User: Which surface of the plasmid stabilization protein from Hyphomicrobiales does this antibody Fv cover?

Target: MTKAIVYSSRAREDVLDIWYWIAKNSGLSTADKIIEQIENRISRLADHPEMGPARPDIAETARMLVVERWLVLYATDGDAVRVVRVVDGVVDLRRVGWDV

Starting Fv: VH: QVQLVESGGGVVRPGRSLRLSCAASGFTFSKFEMNWVRQAPGKGLEWVAYINTDGNGKYYRDSVKGRFTISRDDSKNTLYLQMNSLRTEDTAVYYCARGRLLHRYYDDDEDDGVVWGLGTTVTVSS VL: DIVMTQSPLSLSVTPGEPASISCRSSQSLQVLLGYNLLDWYLQKPGHSPQLLIYLASNRDSGVPDRFSGSGSGTEYTLKISRVEAEDVGVYYCMQDIQFPWTFGQGTKLEIK

Predicted structure:
Amino acid sequence: MTKAIVYSSRAREDVLDIWYWIAKNSGLSTADKIIEQIENRISRLADHPEMGPARPDIAETARMLVVERWLVLYATDGDAVRVVRVVDGVVDLRRVGWDV
Amino acid sequence: QVQLVESGGGVVRPGRSLRLSCAASGFTFSKFEMNWVRQAPGKGLEWVAYINTDGNGKYYRDSVKGRFTISRDDSKNTLYLQMNSLRTEDTAVYYCARGRLLHRYYDDDEDDGVVWGLGTTVTVSS
Amino acid sequence: DIVMTQSPLSLSVTPGEPASISCRSSQSLQVLLGYNLLDWYLQKPGHSPQLLIYLASNRDSGVPDRFSGSGSGTEYTLKISRVEAEDVGVYYCMQDIQFPWTFGQGTKLEIK
């Protein structure tokens, strides 16, 4: 059963921050390409919500998908994959907010 | 308190050089992108140069490219603008400006706003 | 370069009356995620510029709620619901979607 992909407002802000950083450092075209790559990897969760391993150390329902240098923190329910955060792999995950 | 203080302005003849400094305090300087913006007397704001957080991404307005160099020294919390081959049209107040923090991943990262310095005056006249 | 065009360039307002400033960009400032990369600044007489509005509609910390921003794509508006004496100065719109960052010409607001 294909699930809907839903981004939290904080996850959308995370993606904008990533786009902005890449755009300033590597150009608009590169930024668009990398964000598209991230979103394409996330879209595969619709059919394979279990692709990212469980991360109960972050939150009881948390799962994590690695996309290049970024970490996609998400949870699933019966009809949706909820993208909670998209963060740089060097961040301290214990300090990252979890608000599904 | 977040603070940016520019220095190094002055009166010089065309063709000469000046080096502007911007001393930063009250925040983690290395986390922020930095800009120089100028304002000619009685005129509007004009962006001059940008430097990213690691110091390798630099951009300039066309009219200063090749003459001005932006740089940063994170160990001294200082932004610089080396201005070579100055022209009369470079006469302006020069502001340094802290960009918005874009990597705010933690809920406890509270200081993320845009801040401008007080400005330093550069006058290029014969 | 993205050209930013403000209207009007000068505004004379009786205290307590509303004011409205328009900013038009020569190309869209909207990114893929739907945000609009348009800021508003105020430069009070004798002072350096201060940020009022970011991402077209978000007030910066400490900015009074009589200031509001709206718009998308190529057309943006700053509104002051009731002008006060402290609002005097020059208002600038600015884009940071692509280099070079560019400002509007400025709108001078004065008290009548």
């Amino acid at each position: 059963m294909t699930k809907a992909i839903v981004y939290s407002s904080r996850a959308r802000e995370d993606v904008l921050d990533i786009w902005y950083w890449i755009a300033k450092n590597s150009g608009l075209s590169t930024a668009d390409k990398i964000i598209e790559q991230i979103e394409n990897r996330i879209s595969r969760l619709a059919d394979h919500p279990e692709m990212g391993p469980a991360r109960p150390d972050i939150a009881e329902t948390a799962r994590m998908l690695v996309v290049e240098r970024w970490l996609v923190l998400y949870a699933t329910d019966g009809d949706a994959v909820r993208v909670v955060r998209v963060v740089d792999g060097v961040v301290d995950l214990r300090r990252v907010g979890w608000d599904v | 308190q977040v603070q940016l203080v520019e220095s190094g302005g002055g009166v010089v003849r065309p063709g000469r050089s000046l080096r502007l400094s911007c001393a930063a305090s009250g925040f983690t300087f290395s986390k922020f992108e930095m800009n120089w913006v100028r304002q000619a007397p009685g005129k509007g704001l004009e962006w001059v140069a940008y430097i990213n957080t690691d110091g390798n991404g630099k951009y300039y307005r066309d009219s200063v490219k090749g003459r001005f160099t932006i740089s940063r020294d994170d160990s001294k919390n200082t932004l610089y603008l080396q201005m070579n081959s100055l022209r009369t049209e470079d006469t302006a107040v020069y502001y340094c400006a802290r960009g918005r923090l874009l990597h705010r991943y933690y809920d406890d990262d509270e200081d993320d706003g845009v801040v401008w310095g007080l400005g330093t005056t550069v006058t290029v006249s014969s | 370069d993205i050209v930013m065009t403000q209207s009007p360039l000068s505004l004379s307002v009786t205290p307590g009356e509303p004011a409205s400033i328009s900013c038009r960009s020569s190309q869209s400032l909207q990114v893929l995620l739907g945000y609009n990369l348009l800021d508003w600044y105020l430069q009070k007489p004798g002072h350096s510029p201060q940020l009022l509005i970011y991402l077209a509609s978000n007030r910066d910390s400490g900015v009074p709620d009589r200031f509001s921003g709206s718009g998308s794509g190529t057309e943006y508006t700053l509104k002051i619901s009731r002008v006060e004496a402290e609002d005097v100065g020059v208002y600038y719109c600015m884009q940071d979607i692509q280099f070079p960052w560019t400002f509007g010409q400025g709108t001078k607001l004065e008290i009548k």

Expert: Numbering each chain sequentially, it covers a helical face bearing target L16, W19, Y20 and K24, plus a patch around target R85 to V96. All structures and binding effects here are predicted, and none is measured. Each round is compared with the template, the best design so far.

User: Which way does light-chain Y35F+L37I shift affinity?

Expert: Upward; predicted affinity rises, and both swaps enter the template. In CDR-L1, light-chain F35 sheds a hydroxyl, keeps target L16 and adds R12. Light-chain I37 touches target Y20, where leucine also reaches W19. Neither swap is tested alone here.

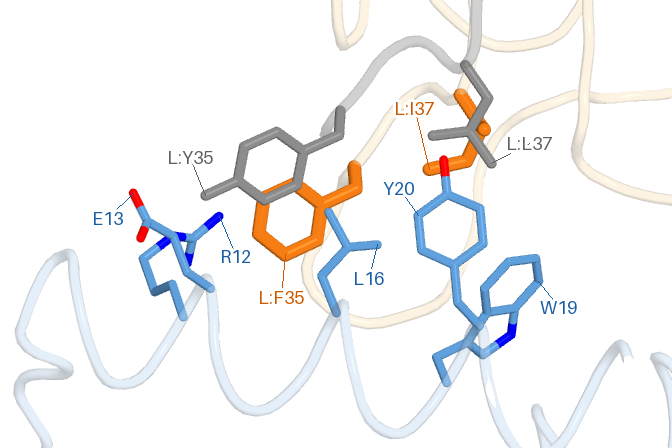
Light-chain Y35F+L37I near target R12, L16, W19 and Y20, with old side chains gray, new ones orange and target residues blue. Each close-up shows one of several predicted models, with close polar atoms joined by dashes; the text counts only contacts that most of the models share.

User: How would you characterise heavy-chain D108Y + light-chain I97F?

Expert: Neutral: modelled binding is about the same, so the template stays. Heavy-chain 108 in CDR-H3 trades its salt bridge with target R95 for a hydrogen bond. Light-chain 97 in CDR-L3 keeps target W19 and adds L28. A loss and a gain may cancel.

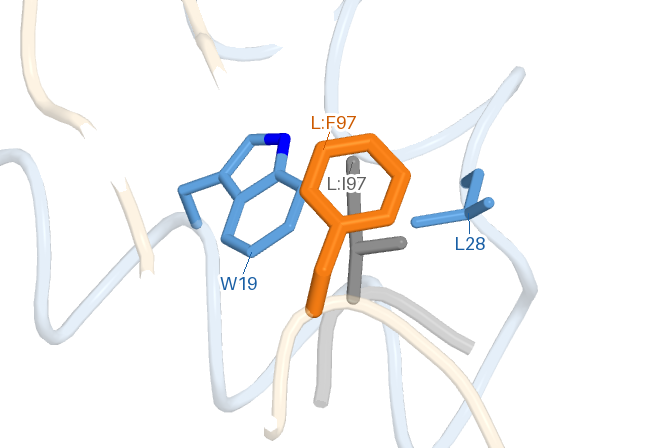
Light-chain I97F beside target W19 and L28.

User: Is heavy-chain Y105F worse at binding than the template?

Expert: No, it is predicted to be equivalent, and is not kept. This CDR-H3 residue retains its backbone hydrogen bond to target R85 and its packing against V87, D88 and V91, adding I18. The hydroxyl appears dispensable.

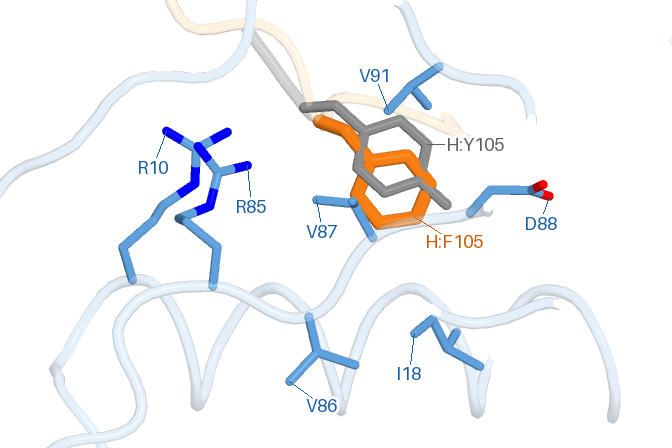
Heavy-chain Y105F among target I18, R85, V87, D88 and V91.

User: If the template acquires heavy-chain D107G+D112P, where does binding move?

Expert: Downward in the prediction, so both are dropped. Heavy-chain 107 only grazes the target before and after, and 112 has no stable contact either way. Nearby, heavy-chain R104 and Y105 lose their backbone hydrogen bonds to target R10 and R85. Flexible glycine or constrained proline may unsettle CDR-H3.

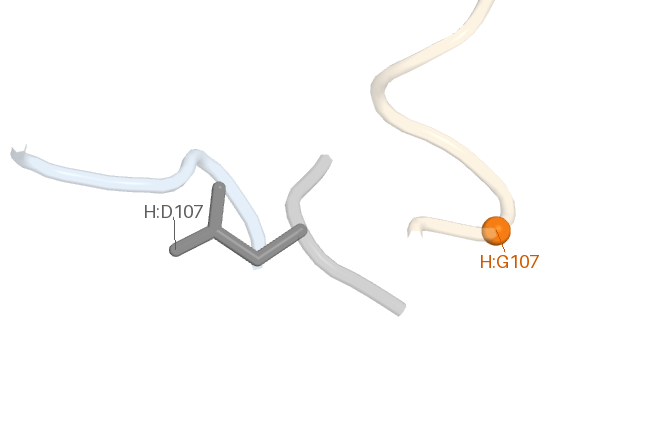
Heavy-chain D107G, with the old binder laid onto the new pose and no target residue close enough to draw.

User: Predict how heavy-chain G57V + light-chain L33F shifts affinity.

Expert: Sharply upward; computed affinity rises greatly, and both join the template. In CDR-H2, heavy-chain V57 meets target N25, where glycine has no lasting contact. Light-chain 33 gives up target E39 and a backbone hydrogen bond to R12, and lays its ring against Y7, R12 and V15. Neighbouring light-chain L32 gains target V15, L16 and W19. Broader hydrophobic burial is a plausible cause, though the credit cannot be divided.

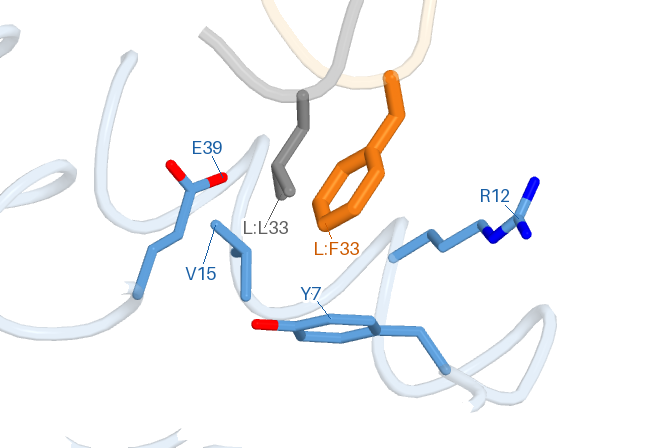
Light-chain L33F near target Y7, R12, V15 and E39.

User: What is the effect of light-chain F35Y?

Expert: Neutral: predicted binding holds, and the template keeps phenylalanine. Both rings rest against target R12 and L16. This hints that light-chain L37I matters more in the first round, although the surroundings now differ.

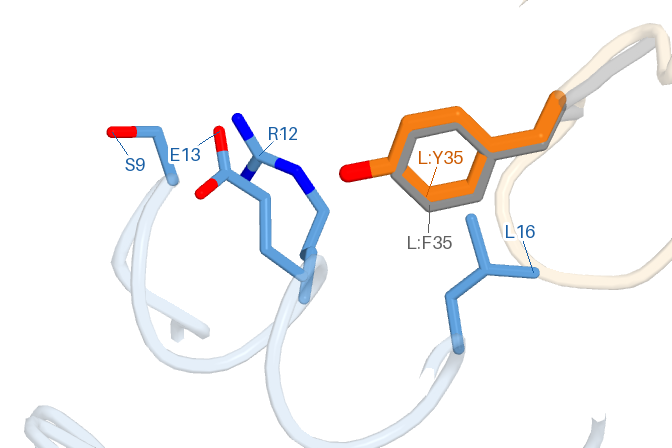
Light-chain F35Y beside target R12, E13 and L16.

User: Does light-chain L32F bind worse than the template?

Expert: No, it is predicted to bind better, and it is carried forward. The ring keeps leucine's contacts with target V15, L16 and W19 and extends to I35. As a lone swap it earns the credit, probably by filling this hydrophobic patch more fully.

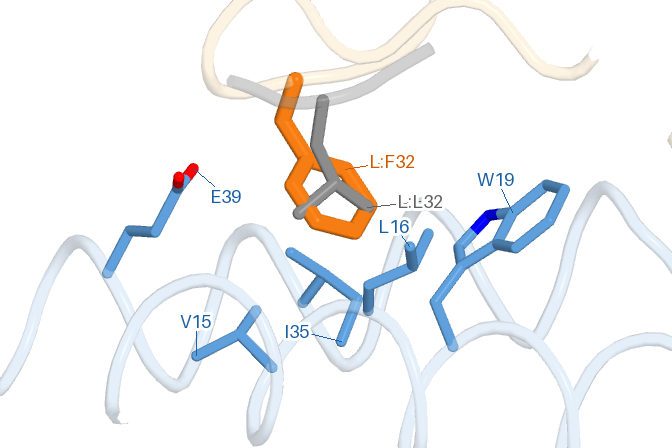
Light-chain L32F among target V15, L16, W19 and I35.

User: Suppose the template takes heavy-chain Y50N + light-chain F33E. Which way does binding go?

Expert: Far downward, as modelled, so neither stays. Heavy-chain 50 in CDR-H2 loses target K24, and heavy-chain N52 and V57 lose target N25. Light-chain E33 forms a salt bridge and backbone hydrogen bond with target R12 but forfeits the ring's packing against Y7, R12 and V15. The polar gains apparently cannot cover the losses at both sites.

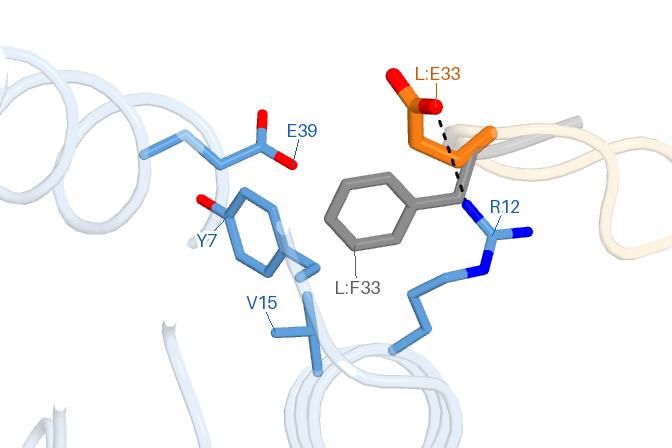
Light-chain F33E near target Y7, R12 and V15.

User: In which direction does heavy-chain Y59F + light-chain F35P shift affinity?

Expert: Downward; predicted affinity drops steeply, and the template stands. Without its hydroxyl, heavy-chain 59 in CDR-H2 loses a hydrogen bond to the target K24 backbone. Light-chain P35 keeps target L16 but loses R12, while light-chain F32 slips off target V15 and L16. Proline may distort CDR-L1, though this round does not isolate it.

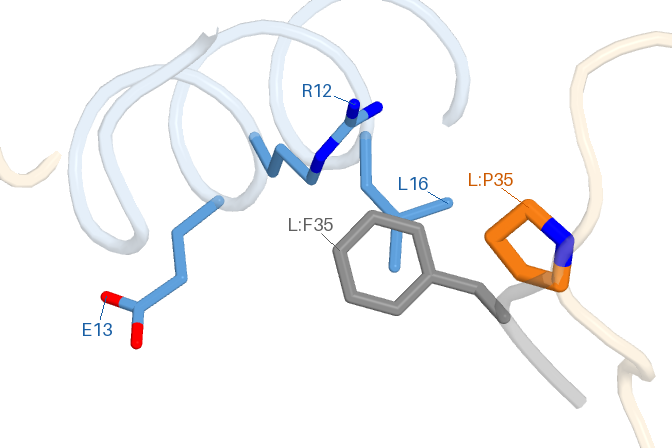
Light-chain F35P beside target R12, E13 and L16.

User: Characterise the effect of light-chain D96W+I97Y.

Expert: Favourable: computed binding improves, and the template takes both. Light-chain 96 exchanges a hydrogen bond to target Y20 for ring packing, while heavy-chain E33 gains a hydrogen bond to that tyrosine. Light-chain Y97 reaches target L28 as well as W19. Larger rings in CDR-L3 seem to suit this aromatic surface, despite lost heavy-chain contacts with target N25.

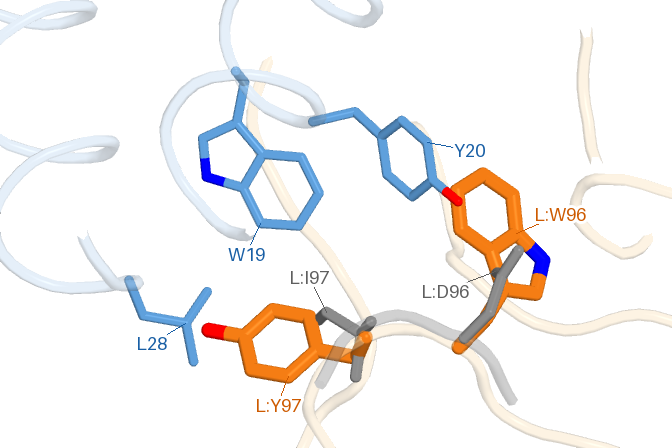
Light-chain D96W+I97Y near target W19, Y20 and L28.

User: Is heavy-chain E33D + light-chain Y97L worse than the template?

Expert: Yes, predicted binding is worse, so it is set aside. The shorter heavy-chain D33 in CDR-H1 keeps the salt bridge with target K24 but no longer reaches Y20. Light-chain L97 holds target W19 and loses L28. Reduced reach at either site could explain it.

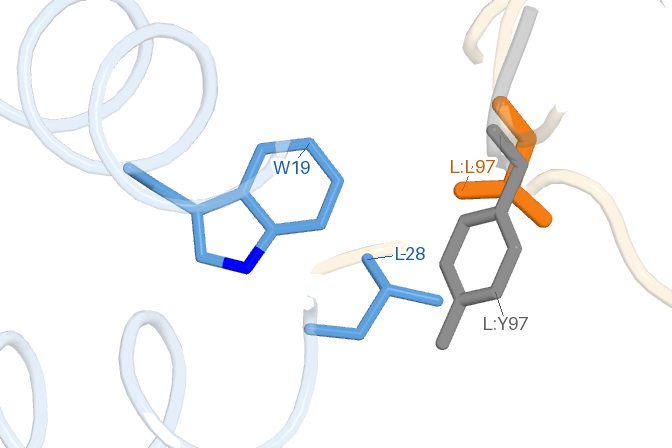
Light-chain Y97L beside target W19 and L28.

User: Where would binding move with heavy-chain H103D + light-chain W96Y?

Expert: Probably nowhere; the prediction stays flat and the template is unchanged. Heavy-chain 103 in CDR-H3 goes from brushing target D17 to no stable contact. Light-chain Y96 still lies against target Y20 and adds a backbone hydrogen bond to it. Heavy-chain R104 gains salt bridges with target E13 and D17, perhaps offsetting hydrogen bonds lost by heavy-chain E33 and Y50.

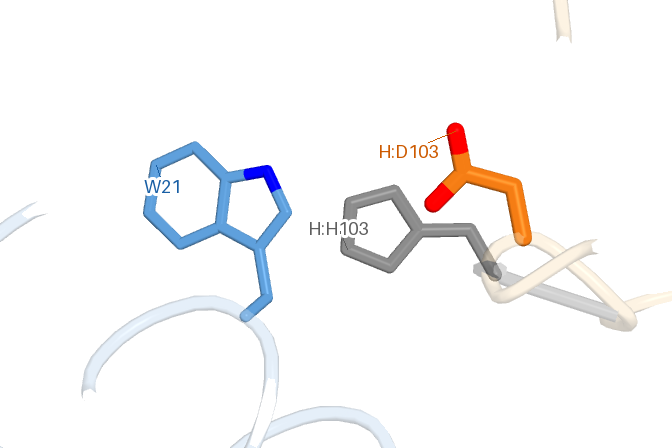
Heavy-chain H103D near target W21.

User: Which way does heavy-chain H103R + light-chain Y97L shift affinity?

Expert: Downward; expected affinity drops, and neither is kept. Heavy-chain 103 only skims target D17 with either side chain. Light-chain L97 again loses target L28, and heavy-chain E33 loses its hydrogen bond to target Y20. Two weaker variants share this leucine, which implicates it without proof.

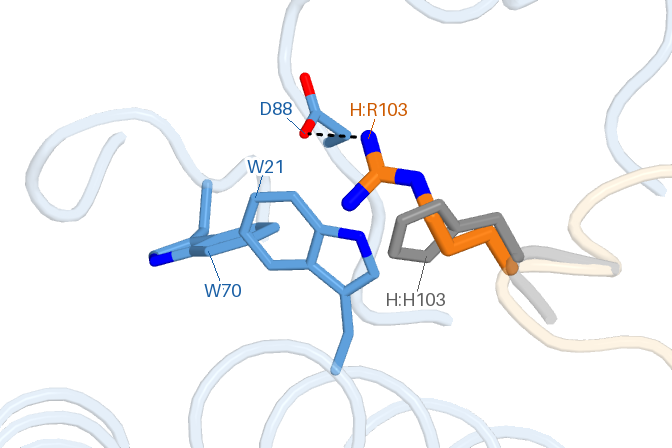
Heavy-chain H103R near target W21, W70 and D88.

User: What effect does heavy-chain Y50H+Y106F have?

Expert: Neutral: modelled binding is similar, and the template stays. Heavy-chain H50 preserves the packing and hydrogen bond with target K24. Heavy-chain F106 loses tyrosine's hydrogen bond to the target D92 backbone and its close packing with V91, D92, R95 and V96. Heavy-chain D108 also loses its salt bridge with target R95. The contacts do not explain why this costs so little.

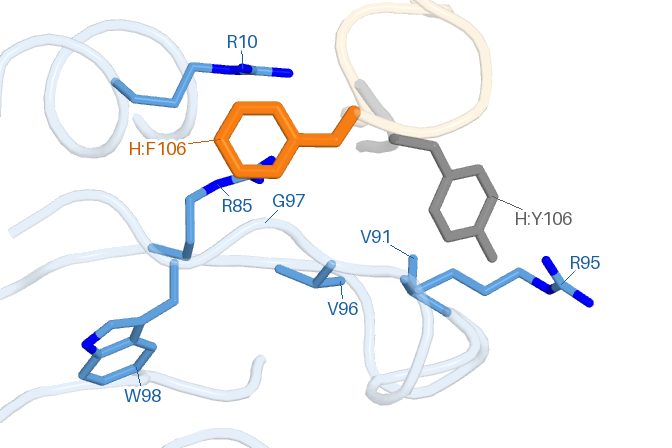
Heavy-chain Y106F near target R10, V91, R95 and V96.

User: Is heavy-chain Y59E a worse binder than the template?

Expert: No, it is computed to be equivalent, and is not adopted. Glutamate gives up tyrosine's packing on target K24 and the hydrogen bond to its backbone. That tolerance points toward light-chain F35P as the cause of the drop when paired with heavy-chain Y59F.

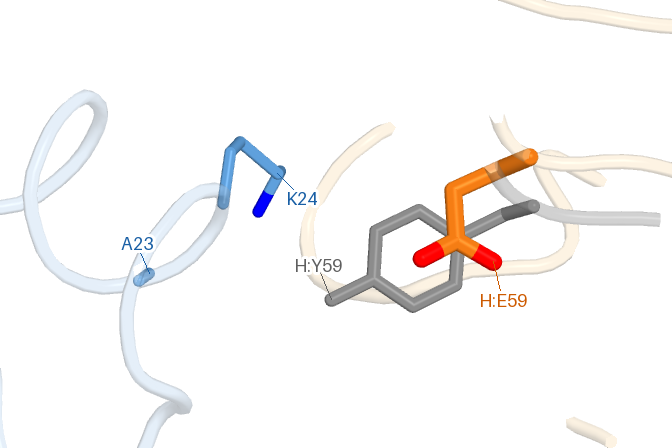
Heavy-chain Y59E beside target A23 and K24.

User: If the template acquires heavy-chain Y105M, where does binding go?

Expert: Probably nowhere; predicted binding is level, and tyrosine stays. Methionine loses target V87 but keeps V91 and the backbone hydrogen bond to R85. Tyrosine, phenylalanine and methionine all make that bond, so the backbone may matter more than the ring.

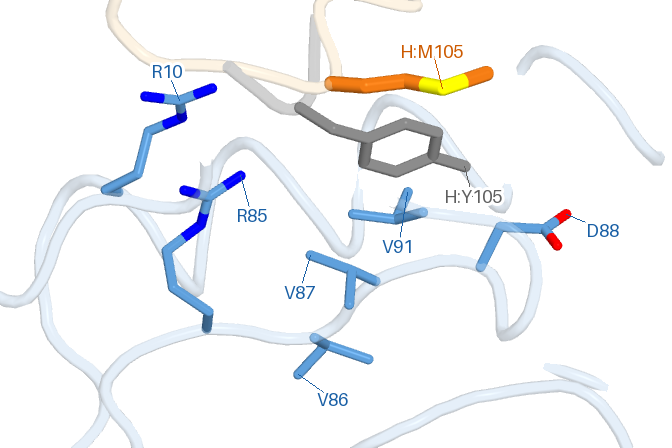
Heavy-chain Y105M near target R85, V87 and V91.

User: Which design ranks highest overall?

Expert: The template carrying heavy-chain G57V and light-chain L32F+L33F+Y35F+L37I+D96W+I97Y. It is predicted to bind far better than the start, with a confidently modelled interface.

Its sequence: VH: QVQLVESGGGVVRPGRSLRLSCAASGFTFSKFEMNWVRQAPGKGLEWVAYINTDGNVKYYRDSVKGRFTISRDDSKNTLYLQMNSLRTEDTAVYYCARGRLLHRYYDDDEDDGVVWGLGTTVTVSS VL: DIVMTQSPLSLSVTPGEPASISCRSSQSLQVFFGFNILDWYLQKPGHSPQLLIYLASNRDSGVPDRFSGSGSGTEYTLKISRVEAEDVGVYYCMQWYQFPWTFGQGTKLEIK

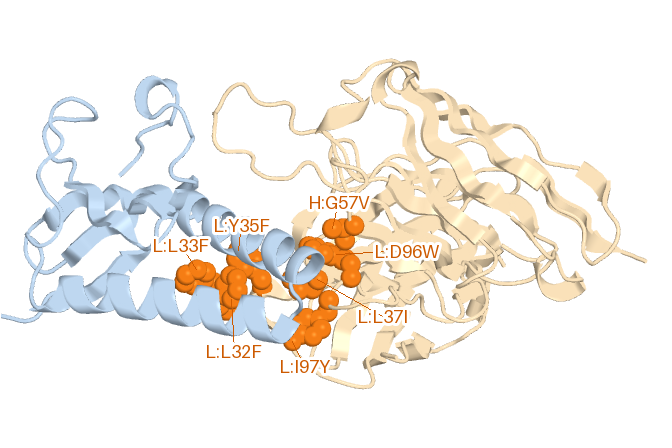
The whole final complex, with the target pale blue, the binder pale orange and side chains that differ from the start as orange spheres.

User: What does this target want from a binder?

Expert: The predictions favour aromatic bulk along its helical face. The clearest case is light-chain F32 against target V15, L16, W19 and I35. Paired swaps also support rings at light-chain 33 by target Y7 and R12, light-chain 96 by target Y20, and light-chain 97 by target W19 and L28. Light-chain 35 accepts phenylalanine or tyrosine. Light-chain I37 and heavy-chain V57 arrive in favourable pairs, but their separate worth is unknown.

Around target Y20 and K24, the models appear to favour glutamate's reach at heavy-chain 33 and a ring at heavy-chain 50. Heavy-chain 59, 105 and 106 tolerate some change. The predictions argue against proline or glycine swaps that may disturb CDR-L1 or CDR-H3, a charge replacing the ring at light-chain 33, and leucine at light-chain 97, though each warning rests on paired swaps.